# Fitting a minibinder to a mixed polar and hydrophobic site on uridine kinase

This site on uridine kinase posed a mixed chemical problem. Leucine, proline and aromatic side chains, which favor burial, lay among aspartates and backbone groups, which need polar partners when water is displaced. A 64-residue helical minibinder had to meet both kinds of surface across the target's loops and strands.

Target sequence: MSGLSDNRRVLVESVAEEFLHNSRRGRRLVAVEGASDAPAARFADDLATILGERGQHAVRVSLGDVDEATLRRDTIEPFRAGTLPGADEDAVLVVDGRRLLNDAVRGVWHFTVWTLAGDDLPHSGVNVDVDVTDEDSPKRYFYDLCKLPPSFGERRPAAS

Starting binder sequence: SEEEDIYQAMKASFEKFRERYPKPPLEAALKLHKGLFRRVIRQHGWDVDIEKLGRRLREDVLSE

Co-folded model of the target and the binder:
């Protein structure tokens, strides 16, 4: 049985489904980072759990603040080689930590998540921003433009 | 023109973004907001050059 609230489960399942829709096979790598370490770690734990419930072999690693060389040597390369514990064929690595999303390593991840709460900034370079201000009812973050004029920027069909 | 209307929306959007997130340095705010506004462009299917609009916005903001 899950300890997740219904609303949190729905959101995490939605994120897992988005990831799996585009990355069904192979050793796949997922990064979860956030403005604060603890919400990102909790989200990564839940994502790994949900992936497991959906038939994936999730390998969960929590890193803290490690540099690129350490990340590659101790986690990414062993996972890709199948020598990291649990790195079976078709496993999914789920990592939380800091400095996972900079340009030097951004290309290693098949899927990326940024968690934010309250006044935390969103991250424009990830697949999903998740607002975890209410941990029991997290939401996908959207930049809301509904305050712009309704007719603004509407595409017109070609004349004819 | 449509490009001008989109630019004015981007500028208005940036002003609201700065009200919501007043602390980031200007260049970081411009970069982050541009990335978020790119999502809006994609969502609406607008045929505009986001890099050109971003450079224009930066110049306008710095010339205040």
């Amino acid at each position: 049985m899950s300890g997740l609230s219904d609303n949190r489960r729905v959101l995490v399942e939605s994120v897992a489904e988005e990831f799996l829709h585009n990355s069904r096979r192979g050793r796949r790598l997922v990064a979860v980072e956030g403005a604060s370490d603890a919400p990102a770690a909790r989200f990564a734990d839940d994502l790994a759990t949900i992936l497991g419930e959906r038939g994936q072999h999730a390998v969960r690693v929590s890193l803290g603040d490690v540099d690129e060389a350490t990340l590659r040597r101790d986690t990414i390369e062993p996972f890709r080689a199948g020598t990291l514990p649990g790195a079976d064929e078709d496993a999914v690595l789920v990592v939380d930590g800091r400095r996972l999303l900079n340009d030097a390593v951004r290309g290693v991840w098949h899927f990326t998540v940024w968690t934010l709460a309250g006044d935390d900034l969103p991250h424009s370079g990830v697949n999903v921003d998740v607002d975890v201000t209410d941990e029991d009812s997290p939401k996908r973050y959207f930049y809301d433009l509904c305050k712009l004029p309704p007719s603004f920027g509407e595409r017109r069909p070609a004349a004819s | 023109s449509e490009e001008e209307d989109i630019y004015q929306a981007m500028k208005a959007s940036f002003e609201k973004f700065r009200e919501r997130y007043p602390k980031p340095p200007l260049e970081a705010a411009l970069k982050l907001h541009k990335g978020l506004f790119r999502r809006v462009i994609r969502q609406h299917g607008w045929d505009v050059d986001i890099e050109k609009l971003g450079r224009r916005l930066r110049e306008d903001v710095l010339s205040e």

Every structure and binding effect described here was predicted by computation, and none was measured. Each mutant was made from the running best, initially the starting design, and compared with it. All mutations were in the binder, and residues numbered above 100 belong to the target.

## 1. S13V and Y21V

Ser13, in the binder's first helix, hydrogen-bonded to target Tyr143. Tyr21, in the following loop, lay against Leu121 and Pro122 and hydrogen-bonded to Tyr141. Predicted binding was far weaker with the two valines, and no reliable bound structure emerged. Losing both hydroxyls and the aromatic ring offered a plausible explanation, although the mutations' effects could not be separated.

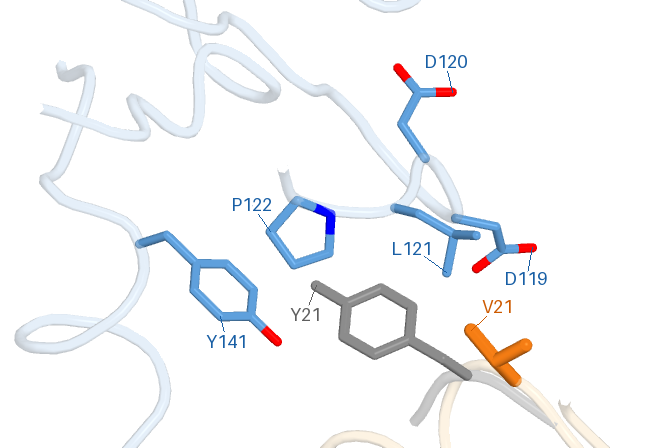
Y21V is shown with the old side chain in gray, the new one in orange, and target residues, including Leu121, Pro122 and Tyr141, in blue. Dashes in these pictures mark polar contacts in a single prediction; the description keeps to bonds found in a majority of the models.

## 2. E2L and R20L

In the first helix, Glu2 had no steady partner, while Arg20 hydrogen-bonded to the backbone of target Gly118 and formed a salt bridge with Asp119. The calculation disfavored this mutant and could not place it confidently. Leucine can make neither of arginine's polar interactions, a likely cost, though E2L may have contributed.

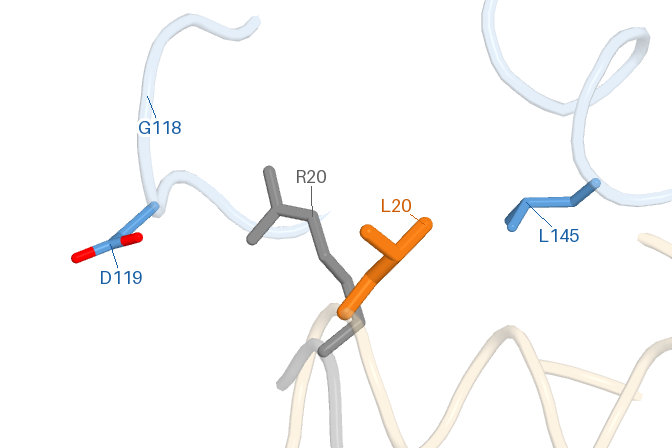
R20L is shown with target Gly118, Asp119 and Leu145.

## 3. R20I and P24W

Arg20 engaged target Gly118 and Asp119, and Pro24 in the binder's loop rested on Leu121. Replacing both was predicted to destabilize the complex greatly. The bound arrangement was uncertain, so lost polar bonds and a bulky indole in the loop both remained possible causes.

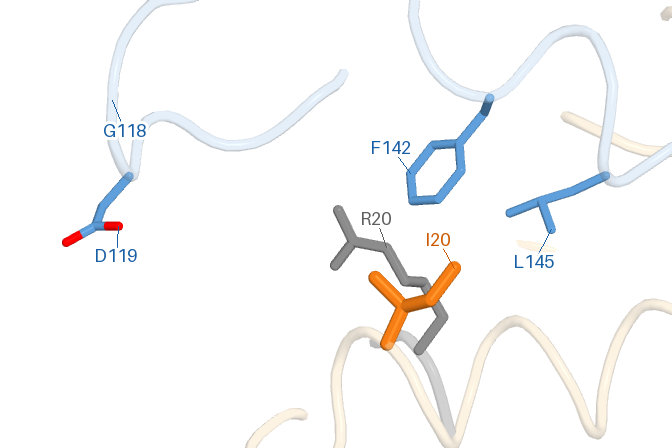
R20I is shown with target Gly118, Asp119, Phe142 and Leu145.

## 4. L32Y

Leu32, in the second helix, nestled against the target stretch from Leu121 to Ser124. The modelled interaction got much weaker with tyrosine. No dependable contacts could be assigned, but the longer, rigid ring and its hydroxyl probably fitted poorly in a space that accommodated leucine.

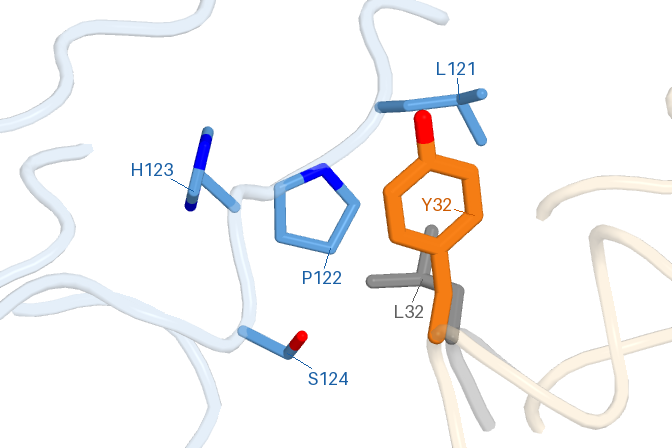
L32Y is shown with target Leu121, Pro122, His123 and Ser124.

## 5. D5E and R20V

Asp5, early in the first helix, touched target Phe152, while Arg20 bonded to Gly118 and Asp119. This pair of mutations was strongly disfavored by the calculation, and the binder's position was left unresolved. Valine removed both charge and reach, making it the more drastic chemical change, but this mutant alone could not apportion the loss.

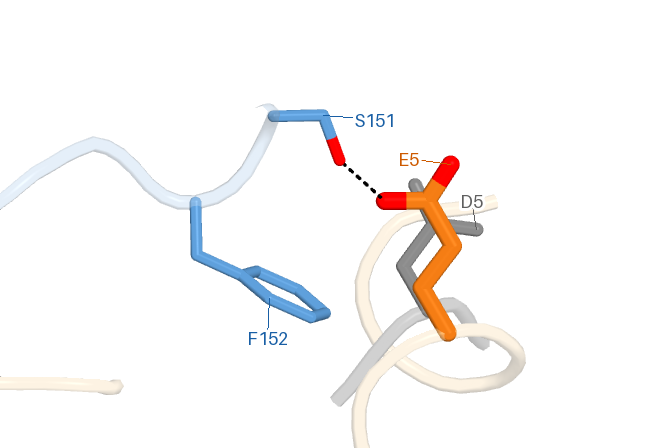
D5E is shown with target Ser151 and Phe152.

## 6. D5E

Asp5, against target Phe152, was lengthened by one methylene group with no other mutation. Predicted binding was stronger, and D5E entered the running best.

Glu5 only grazed Leu148, Pro149 and Phe152. Elsewhere, binder Glu2 gained contact with Phe152 and Trp46 with Leu148, while Ser13 lost its backbone hydrogen bond to Tyr143. The benefit may have reflected a small resettling of this particular design more than any glutamate contact. The result also pointed to R20V as the liability in mutant 5.

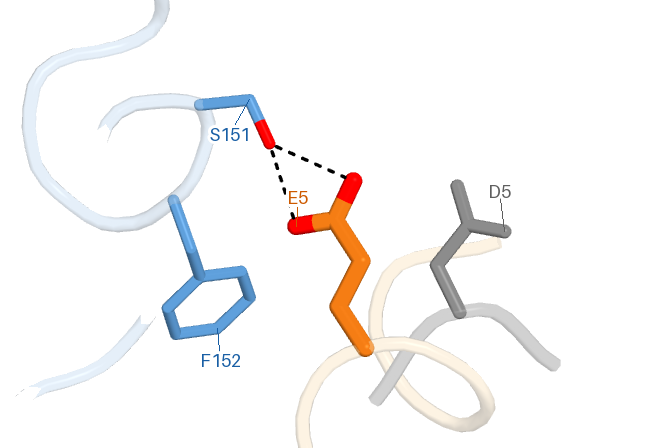
D5E is shown beside target Ser151 and Phe152.

## 7. L32A

Leu32 now contacted target Leu121, Pro122 and Ser124. Trimming it to alanine was predicted to be harmful. Ala32 reached only Leu121, and binder Leu36 lost Pro122 while Arg39 lost its salt bridge to Asp129. New contacts, including a salt bridge from Lys23 to Asp119, apparently did not compensate. Together with L32Y, this suggested a need for a medium-sized hydrophobic side chain.

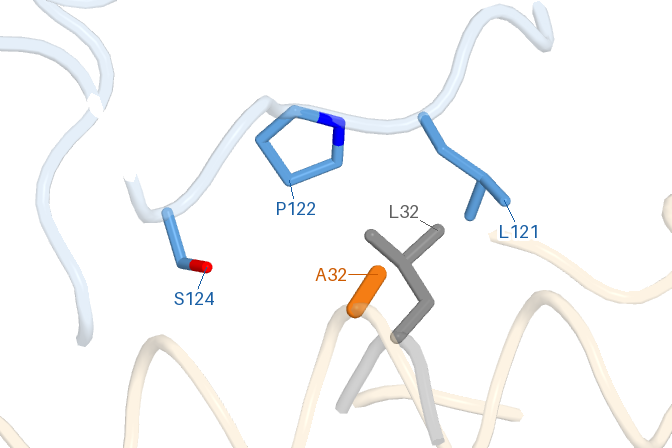
L32A is shown with target Leu121, Pro122 and Ser124.

## 8. R20Y

In the running best, Arg20 hydrogen-bonded to the backbone of target Gly118. Tyrosine made predicted binding far weaker and left no trustworthy model of the complex. This single mutation tied the loss directly to position 20. A neutral phenol probably could not replace a flexible, positively charged donor beside an acidic part of the target.

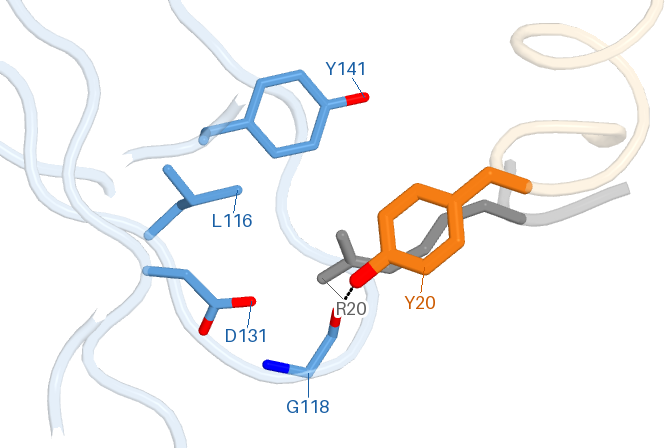
R20Y is shown with target Leu116, Gly118, Asp131 and Tyr141.

## 9. Y21R

Tyr21 lay along target Asp119 through Pro122, touched Tyr141 and hydrogen-bonded to the Asp120 backbone. Arginine here was predicted to be very harmful, and the mutant had no well-defined placement. Despite the nearby aspartates, positive charge seemed a poor substitute for a ring that combined broad packing with a hydrogen bond.

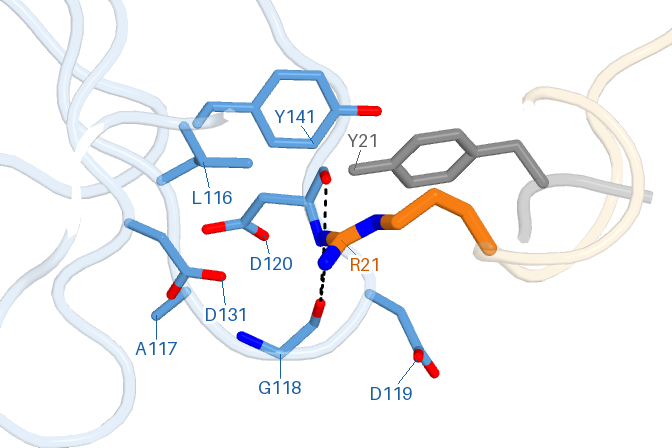
Y21R is shown with target residues including Asp119, Asp120, Asp131 and Tyr141.

## 10. A12E and P24L

Ala12, in the first helix, made no steady target contact, and Pro24 sat against Leu121. The modelled interaction got much stronger, and both mutations joined D5E in the running best.

Glu12 still had no steady partner and Leu24 only brushed Leu121, so the contacts did not explain the gain. A more polar helix surface or a loop freed from proline's constraint might have helped, but neither mutation could be credited alone.

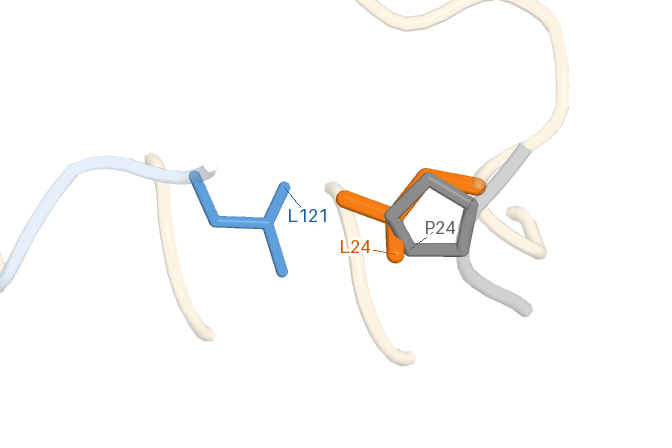
P24L is shown with target Leu121.

## 11. L32I and H44N

Leu32 packed against target Leu121 and Pro122, whereas His44, late in the second helix, had no persistent contact. The mutations were predicted to destabilize the complex. Ile32 kept Leu121 but lost Pro122, and Asn44 lightly touched Gly153 and Arg156. Isoleucine's branching near the backbone may have spoiled the fit, though H44N could have shared the cost.

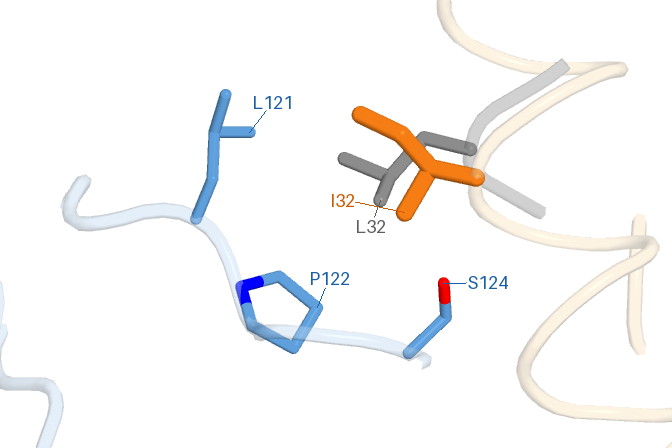
L32I is shown with target Leu121, Pro122 and Ser124.

## 12. R20L and R39H

Each arginine combined a backbone hydrogen bond with a salt bridge: Arg20 to target Gly118 and Asp131, and Arg39, in the second helix, to Val126 and Asp129. The calculation heavily disfavored their replacement and gave no convincing bound arrangement. Leucine and the shorter, mostly neutral histidine probably left those aspartates unpaired, although the share due to R39H was unknown.

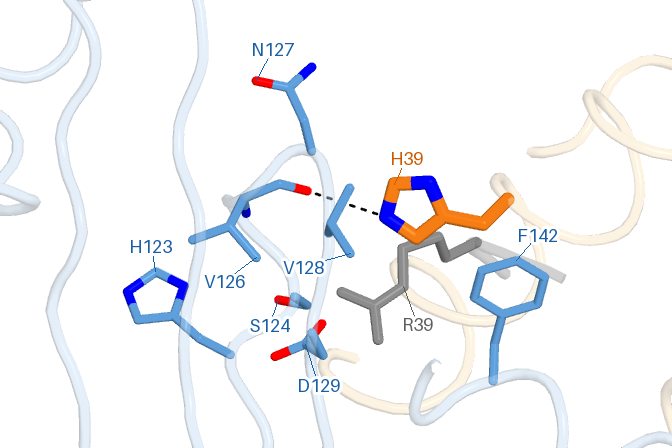
R39H is shown with target residues including His123, Val126 and Asp129.

## 13. L24M and H44Q

Leu24 made only glancing contact with target Leu121, and His44 had no steady partner. Predicted binding was weaker for this mutant. Met24 still skimmed Leu121, and Gln44 just reached Tyr143 and Gly153. Binder Arg20 gained contact with Tyr141, but Leu32 lost Leu121. That lost packing may have mattered, whichever mutation caused it.

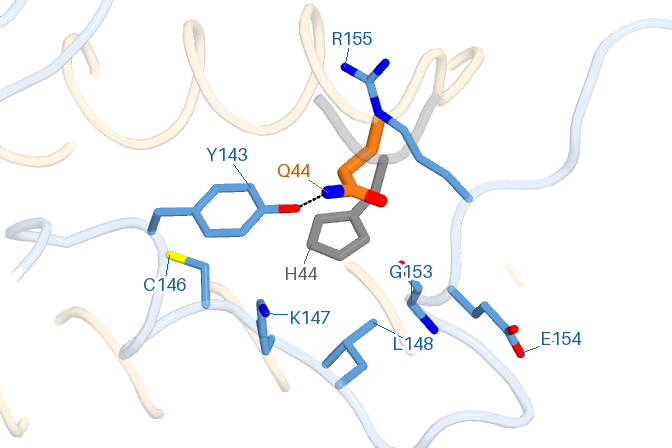
H44Q is shown with target residues including Tyr143, Gly153 and Glu154.

## 14. E5D

Glu5, now resting on target Phe152, was returned to aspartate. The reversal was predicted to be harmless but brought no clear gain, so the running best kept Glu5. Asp5 made marginal contact with Pro149. The earlier advantage of glutamate therefore seemed to depend on the surrounding sequence.

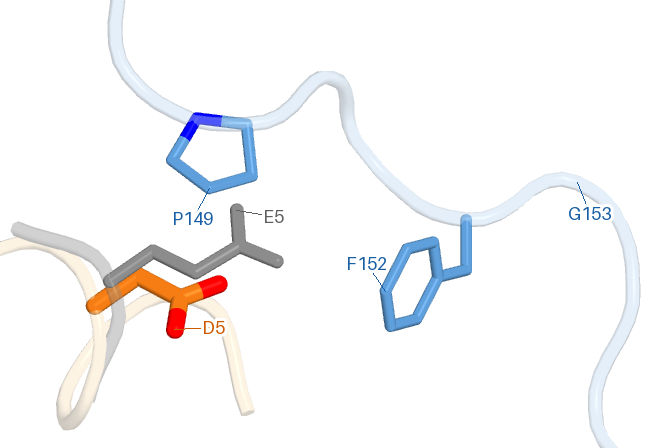
E5D is shown with target Pro149, Phe152 and Gly153.

## 15. I41L and H44R

Neither Ile41 nor His44, both in the second helix, touched the target consistently. The pair of mutations was predicted to stabilize the complex, and both were carried into the running best.

Leu41 made no steady contact, while Arg44 lightly touched Leu145, Phe152 and Glu154. Attraction to Glu154 or leucine's greater helix propensity might have contributed, but such sparse contacts established neither the cause nor the mutation responsible.

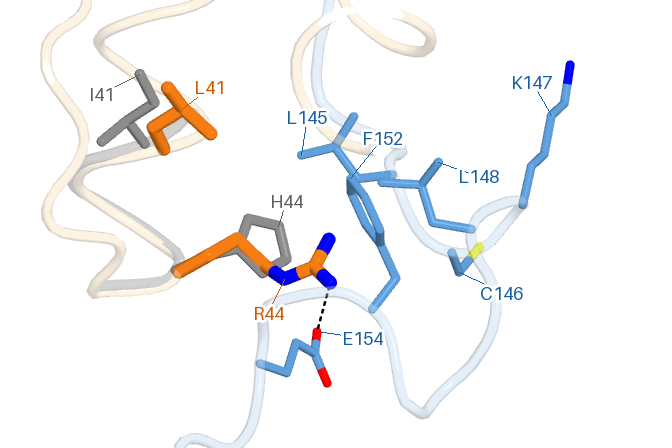
H44R and I41L are shown with target residues including Leu145, Phe152 and Glu154.

## 16. S13A and H33F

Ser13 and His33, one from each helix, both lay against target Phe142. With these less polar replacements, the modelled interaction got weaker. Ala13 contacted Leu145 instead, while Phe33 stayed on Phe142. The original polar groups may have helped position the helices, but the contacts offered no clear explanation.

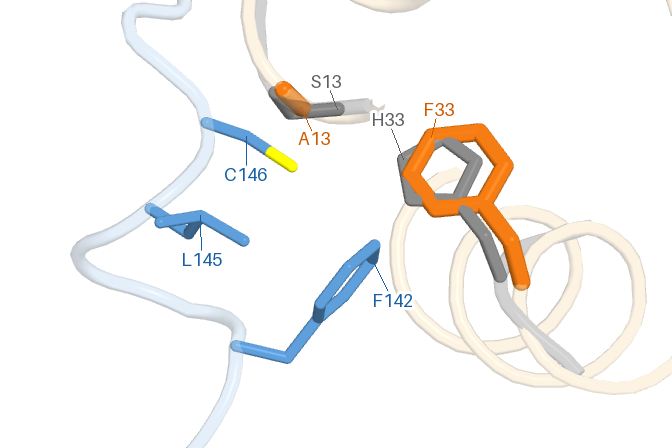
S13A and H33F are shown with target Phe142, Leu145 and Cys146.

## 17. L36F and F37E

In the second helix, Leu36 touched target Pro122, Ser124 and Phe142, and Phe37 also packed against Phe142. Predicted binding was far weaker after the two mutations.

Phe36 spread across Pro122, His123, Ser124, Tyr141 and Tyr143, and Glu37 met Leu145. Neither retained Phe142, which binder Ser13 and Val40 also lost. Added bulk, a charge among hydrophobic groups, or both probably disrupted the cluster around that ring.

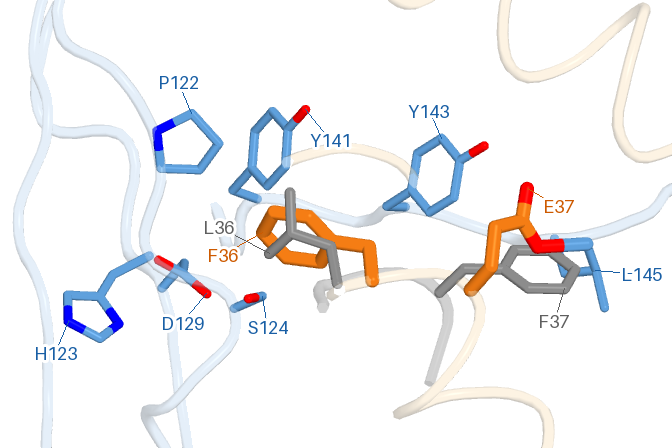
L36F and F37E are shown with target residues including Pro122, Tyr141, Tyr143 and Leu145.

## The overall best design and what the target favored

Mutant 15 was the overall best. It carried D5E, A12E, P24L, I41L and H44R, and had a confidently modelled interface with far stronger predicted binding than the start.

Final binder sequence: SEEEEIYQAMKESFEKFRERYPKLPLEAALKLHKGLFRRVLRQRGWDVDIEKLGRRLREDVLSE

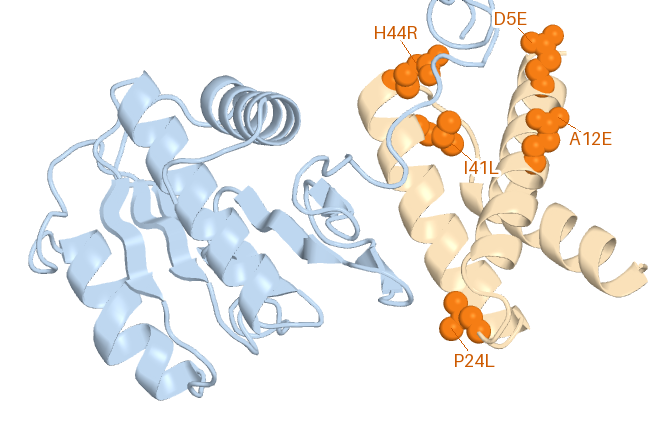
The whole final complex is shown with the target in pale blue, the binder in pale orange, and side chains that differ from the start as orange spheres.

The predictions favored a hydrophobic center flanked by long polar side chains. Binder Ser13, His33, Leu36, Phe37 and Val40 surrounded target Phe142. Tyr21 and Leu32 covered Leu121 and Pro122, with Tyr21 also bonding to the Asp120 backbone. Arg20 and Arg39 paired with Asp131 and Asp129, respectively, and each hydrogen-bonded to the target backbone. Further along, Glu5, Ile6 and Trp46 contacted Phe152, and Glu2 formed a salt bridge with Arg156.

The clearest computed preferences, supported by single mutations, were for arginine's charge and reach at position 20, tyrosine's ring and hydroxyl at 21, and leucine's intermediate hydrophobic bulk at 32. Paired mutations argued more tentatively against making positions 13 and 33 nonpolar, or combining bulk at 36 with charge at 37. Overall, the predictions favored preserving these central contacts and varying the periphery, where Glu12 with Leu24, and Leu41 with Arg44, were favored as pairs and position 5 accepted either acidic residue.